A binder to this site on Haemophilus influenzae cytidine deaminase (the CMP/dCMP-type deaminase domain) has to satisfy two kinds of chemistry at once. The target's helices present leucine and methionine among polar side chains, while the adjoining loops offer proline rings and backbone groups that need hydrogen-bond partners when buried.

Target sequence: DHQDDLINQAILAANQSHCPYSNSPHGIAILFKNGDMVTGRYAENAAFNPSLPALQTALNFAYLNDKKLSDIERIVMAEKALKLSHKTMAETLLSTLTSVELEYYSL

The starting design, an 87-residue helical minibinder: PDELKEILRLVAEKGATEEDIEEIVEHLRELRKGQAAFGIEIAEELVGDRDPELLEKWRRGLEFILRQEEGLLRKIREMLREAMRQQ

Co-folded model of the target and the binder:
């Protein structure tokens, strides 16, 4: 456990990821200005490629909950990058969407 | 290794033409579309017939995210060109 609840939510999402091929779980947690949170977990399919990144999942849950990109306060990625890190791709995408920088917690 | 940093490293070390960079960008575009399609497949399995309105909203969200990812692809193209110029 971690003192920061948002980091704990990202860790939980990472631990729930389905990554049998890369063995490199990751998860995203997004905190909104009103205190709401969403998470996204990473999932690989049997073809390996394409796999579902946690950031896409978390952003879609934000969309489902009628959140705007401007509502975002913090974003945390938790990742155990044994074979593959998604960090820079996630940072690059986020930089085109919001001024909020990705916080990264290495498992 | 980091997925994007490895691609950038290879372009910087081994060189690339503008045609190579466009091939990389098009490959990434198709990968991102496939990722969204997989996300729809997961949603259909989870909520399918039980909540078609939620499924449709999920689909619209993924389409919105894909449109935003054209910005990602433009940024990656810029990064690849910069890596090419460092050779």
């Amino acid at each position: 456990d971690h003192q920061d609840d948002l980091i704990n939510q990202a860790i939980l999402a990472a631990n729930q990821s389905h990554c049998p091929y890369s063995n490199s779980p990751h998860g995203i947690a997004i905190l909104f200005k009103n205190g709401d949170m969403v998470t996204g977990r990473y999932a690989e399919n049997a073809a390996f490629n394409p796999s579902l990144p946690a950031l896409q999942t978390a952003l879609n849950f934000a969309y489902l909950n009628d959140k705007k990109l401007s509502d975002i306060e913090r974003i945390v990625m938790a990742e155990k990058a044994l074979k593959l890190s998604h960090k820079t791709m996630a940072e690059t995408l986020l930089s085109t969407l919001t001024s909020v920088e990705l916080e990264y917690y290495s498992l | 290794p980091d997925e994007l940093k490895e691609i950038l490293r290879l372009v910087a070390e081994k060189g690339a033409t503008e045609e190579d960079i466009e091939e990389i960008v098009e490959h990434l575009r198709e990968l991102r579309k496939g990722q969204a399609a997989f996300g729809i497949e997961i949603a259909e399995e989870l909520v399918g017939d039980r909540d078609p309105e939620l499924l449709e909203k999920w689909r619209r969200g993924l389409e919105f995210i894909l449109r935003q990812e054209e910005g990602l692809l433009r940024k990656i193209r810029e990064m690849l060109r910069e890596a090419m110029r460092q050779q």

All structures and outcomes described here are predictions from a structural model, plausible but untested by experiment. Substitutions always refer to the binder.

## Round 1: G71->L

With G71->L, predicted affinity is lower than for the starting design. In helix 3, glycine only grazes target T96, whereas leucine packs against it. Binder helix 2, however, loses contacts with target P50 and A43, so the added bulk may disturb the fit elsewhere.

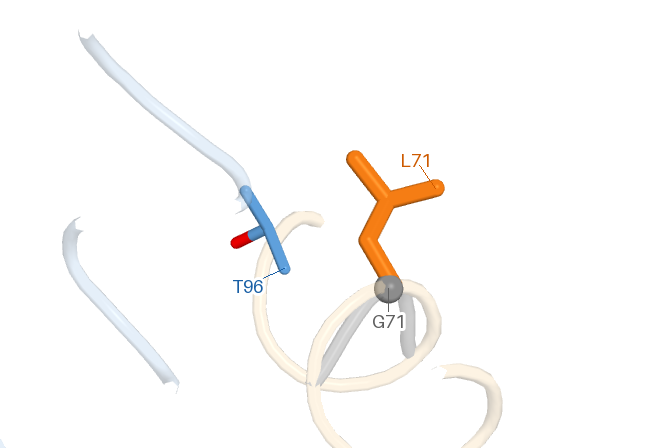
G71->L beside target T96, with the old side chain gray, the new one orange and target residues blue. Only one of the repeated predictions is pictured each time, with dashes for its possible hydrogen bonds; the text goes by what most predictions agree on, which may be fewer bonds.

## Round 2: P1->W + L31->Y + Q35->N

P1->W + L31->Y + Q35->N is predicted to destabilize the complex severely, and no reliable pose emerges. Beforehand, binder P1 makes a backbone hydrogen bond to target S85, binder L31 rests on target P50, and binder Q35 touches target P50 and P53 while bonding to the S51 backbone. Asparagine may be too short for that, but either aromatic could also be responsible.

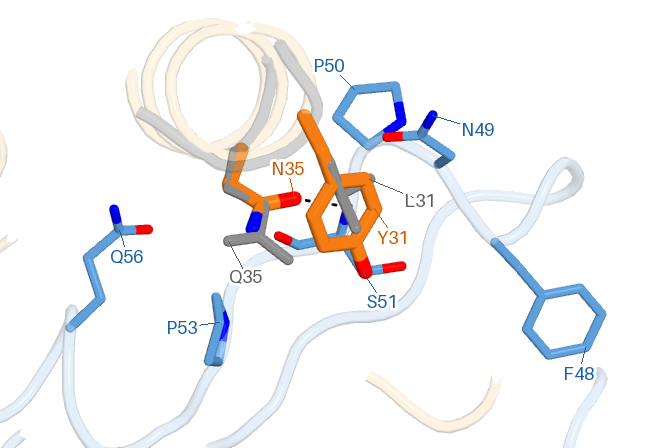
Q35->N and L31->Y with target F48, N49, P50, S51, P53 and Q56.

## Round 3: L4->Y

L4->Y alone gives much lower predicted affinity. The leucine, in helix 1, lies against target T88 and M89. With tyrosine the binder cannot be placed with confidence, which suggests that a larger, hydroxyl-bearing ring does not fit there.

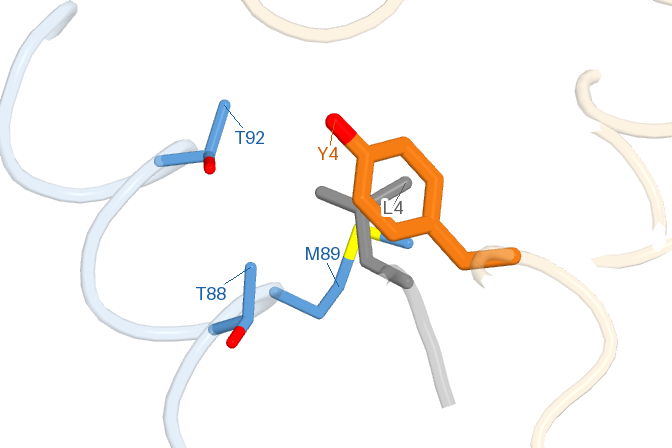
L4->Y near target T88, M89 and T92.

## Round 4: P1->T + L4->Q + G71->S

Predicted affinity is essentially unchanged by P1->T + L4->Q + G71->S. Threonine loses the backbone bond to target S85, glutamine only brushes target S85 and M89, and serine packs against target T96. Binder D2 also loses its bonds to target T88, perhaps offset by a new one from binder K5 to the target K83 backbone. The starting design remains the running best.

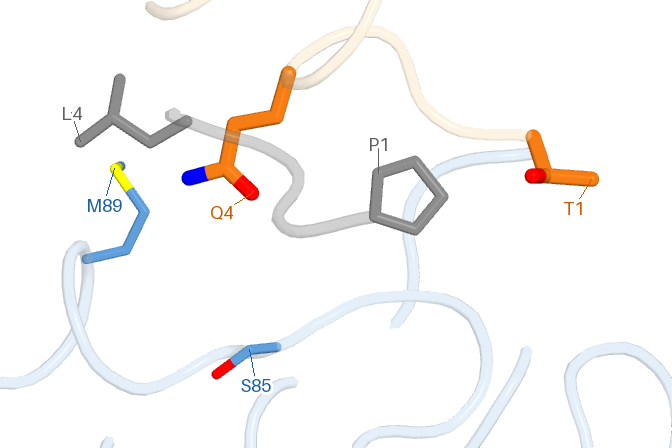
L4->Q and P1->T with target S85 and M89, the old binder laid onto the new pose.

## Round 5: G34->A + K57->R + Q68->L

Together, G34->A + K57->R + Q68->L are predicted to stabilize the complex, and all three enter the running best. Alanine in helix 2 packs against target P50, which glycine scarcely reaches, and generally favors a helix. In helix 3, arginine keeps lysine's packing and backbone bond with target L64, and leucine gives target L97 a nonpolar partner in place of an amide. Each is chemically reasonable, but their contributions cannot be separated.

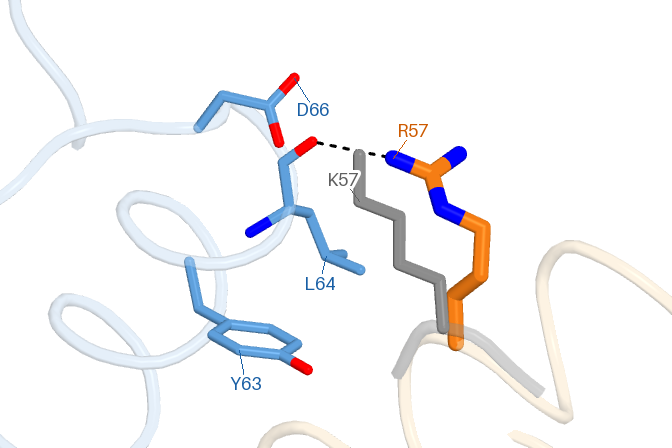
K57->R with target Y63, L64 and D66.

## Round 6: K5->L

K5->L makes predicted affinity higher and is carried forward. Both residues pack from helix 1 against target T88, whose methyl group may suit leucine in this setting. Farther away, binder L54 now meets target L64, and binder R57 forms a salt bridge with target D66. The local contact does not explain these distant gains.

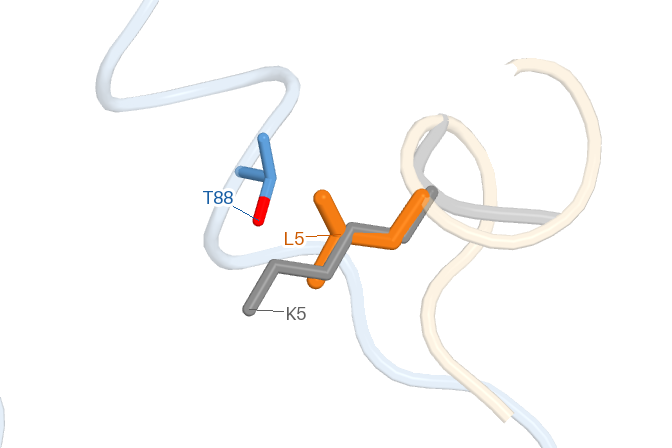
K5->L beside target T88.

## Round 7: R57->K + L62->M + L72->E

Predicted affinity is lower with R57->K + L62->M + L72->E, all in helix 3. Lysine preserves the bond to target L64 and the salt bridge to D66, and methionine adds target L52 to its N60 contact. Binder L72 covers target M89, T92 and L93, but glutamate retains only L93. A charge on this largely nonpolar patch is the likeliest cost, though it is not tested alone.

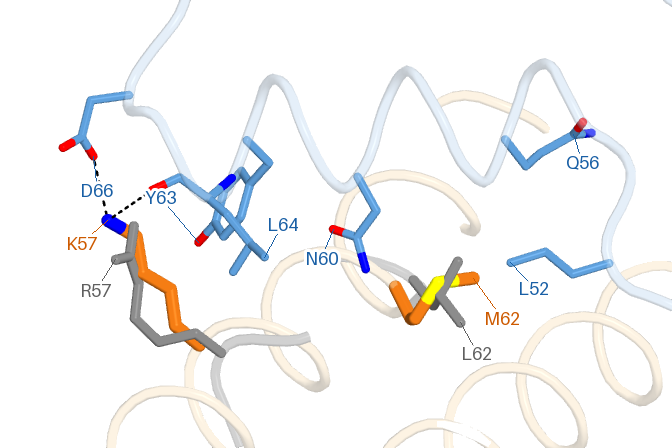
R57->K and L62->M with target L52, Q56, N60, Y63, L64 and D66.

## Round 8: L31->Y + W58->T + L72->I

The combination L31->Y + W58->T + L72->I is predicted to destabilize the complex greatly, leaving its geometry uncertain. In the running best, W58 of helix 3 spans target T57, N60, F61 and L64, a surface that threonine could hardly cover. Changing the partners of target N49 and the M89 patch may also contribute.

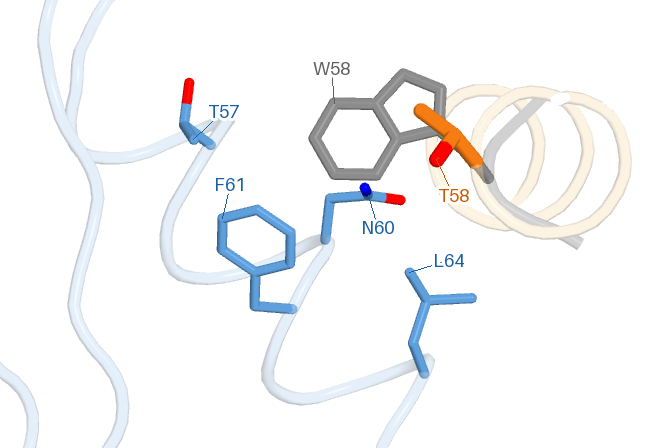
W58->T with target T57, N60, F61 and L64.

## Round 9: L5->E + G39->S + I65->V

For L5->E + G39->S + I65->V, predicted affinity is lower. Locally little looks amiss: glutamate hydrogen-bonds to target T88, serine in helix 2 meets target L52, and valine in helix 3 keeps target L59 and N60 while adding Q56. The cost may be indirect, since binder F38, L54 and W58 lose target S51, L64 and T57, respectively.

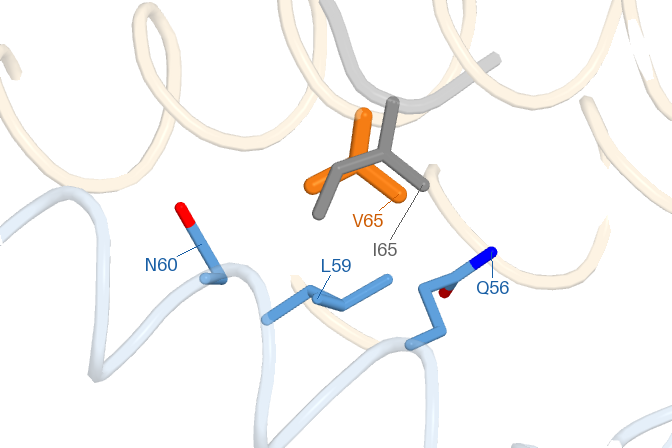
I65->V among target Q56, L59 and N60.

## Round 10: L31->N + L72->V + I76->F

L31->N + L72->V + I76->F leaves predicted affinity far lower. Asparagine and valine keep their predecessors' partners, but phenylalanine in helix 3 loses isoleucine's contact with target M89 and finds no stable replacement. Binder E3 also loses its hold on target S85 and M89. Disrupted packing around that methionine is a plausible cause.

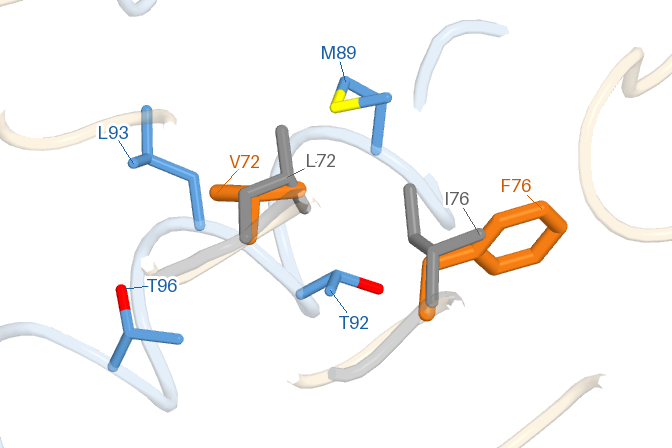
L72->V and I76->F with target M89, T92, L93 and T96.

## Round 11: R57->W

On its own, R57->W is predicted to destabilize the complex strongly. Tryptophan still touches target L64 but loses the hydrogen bond to its backbone and the salt bridge to target D66. Binder Q35 also lets go of target P50 and S51. Position 57 appears to need a long, positively charged hydrogen-bond donor.

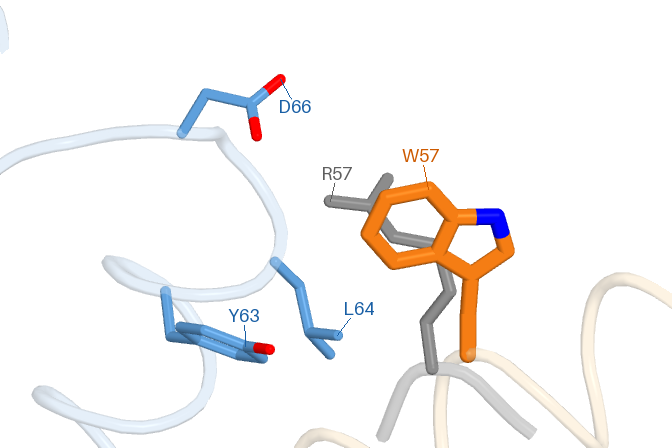
R57->W with target Y63, L64 and D66.

## Round 12: F38->W + R57->T + W58->M

Much lower predicted affinity follows F38->W + R57->T + W58->M, and the binder shifts position. Its F38, in helix 2, lies among target A43, E44, N45, P50 and S51, whereas tryptophan meets target F48 instead. Threonine keeps only packing against target L64, and methionine makes no persistent contact. With several anchors altered together, none can take the blame alone.

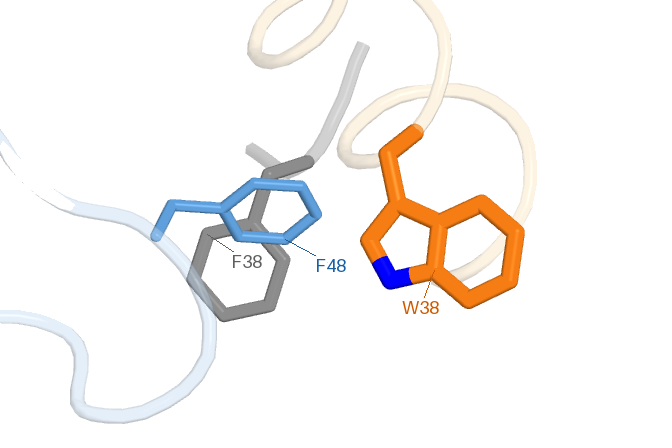
F38->W beside target F48, the old binder laid onto the new pose.

## Round 13: G61->L

G61->L is predicted to destabilize the complex by a large margin. The helix 3 glycine only skims target N60 and Y63, while leucine packs against both and L64. Yet binder Q35 loses target P50 and P53. As at position 71, leucine may act as a wedge, gaining local contact at the expense of the wider fit.

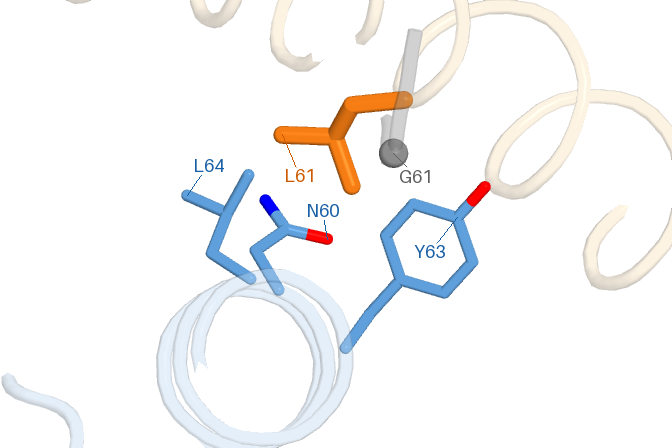
G61->L with target N60, Y63 and L64.

## Round 14: L5->K + L31->Q + E45->D

Predicted affinity is slightly higher with L5->K + L31->Q + E45->D, which becomes the running best. Lysine still packs against target T88, and glutamine loosens the contact with target N49. Aspartate in helix 2 makes a backbone hydrogen bond with target R41, which glutamate hardly touches. Since round 6 favors leucine over lysine at position 5, the other substitutions may be compensating for its reversal.

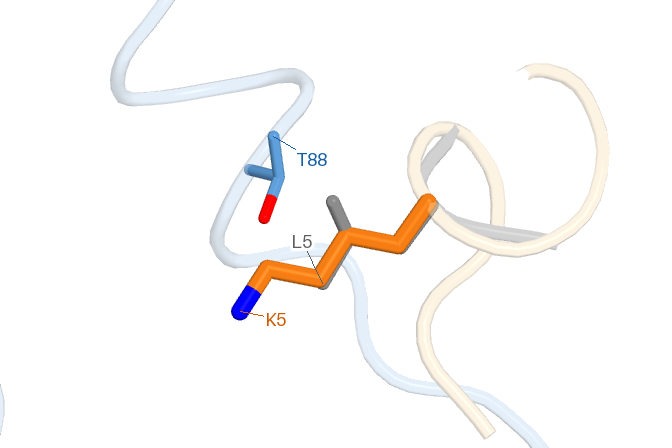
L5->K beside target T88.

## Round 15: K5->E + L62->M + L72->E

K5->E + L62->M + L72->E is predicted to destabilize the complex slightly and is not retained. Binder E5 hydrogen-bonds to target T88 and methionine keeps target N60, but binder E72 again loses target M89. The backbone bonds from binder P1 and E3 to target S85 also disappear. New bonds from binder D2 to the target K87 and M89 backbones may soften the loss.

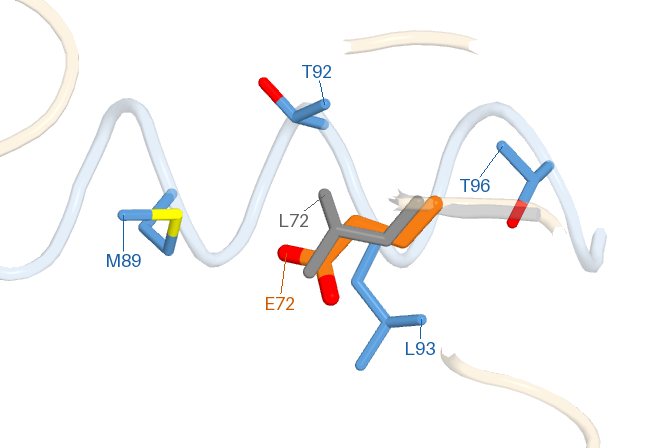
L72->E with target M89, T92, L93 and T96.

## What this target wants

The best design overall comes from round 14. It carries L31->Q + G34->A + E45->D + K57->R + Q68->L, and its predicted affinity is far higher than the starting design's.

Final sequence: PDELKEILRLVAEKGATEEDIEEIVEHLREQRKAQAAFGIEIAEDLVGDRDPELLERWRRGLEFILRLEEGLLRKIREMLREAMRQQ

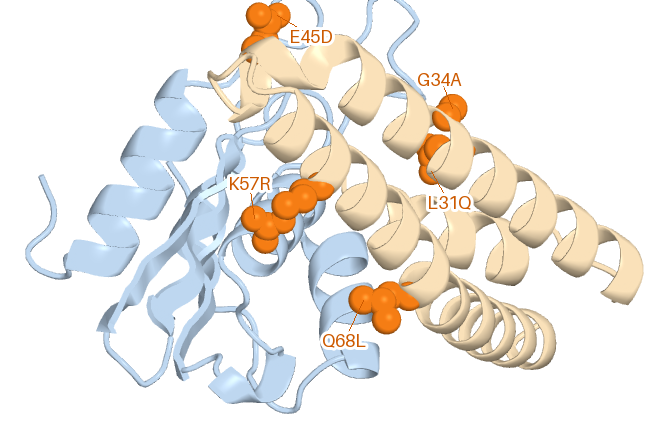
The final complex, target pale blue and binder pale orange, with side chains that differ from the start as orange spheres.

Along binder helix 3, the predictions favor a mostly nonpolar face: tryptophan at 58 against target F61 and L64, and aliphatic residues at 65, 68, 72 and 76 against target L59, L97, L93 and M89. Polar contacts complete it, with binder E69 bonding to target Q56 and binder R57 engaging the target L64 backbone and D66. Lysine at 57 can make the same bonds.

Against the target's loops, the favored designs place binder A34, Q35 and F38 around target P50, supplying a methyl group, a hydrogen-bonding amide and an aromatic ring. They also pair the binder's N-terminal backbone with target S85 and set binder L4 against target T88 and M89. Binder positions 5 and 31 appear to allow some choice between polar and nonpolar residues.

The clearest things to avoid, each predicted from a single substitution, are tyrosine at 4, tryptophan at 57, and leucine in place of glycine at 61 or 71. Combined substitutions argue more tentatively against tyrosine at 31, a smaller residue at 58, glutamate at 72 and phenylalanine at 76.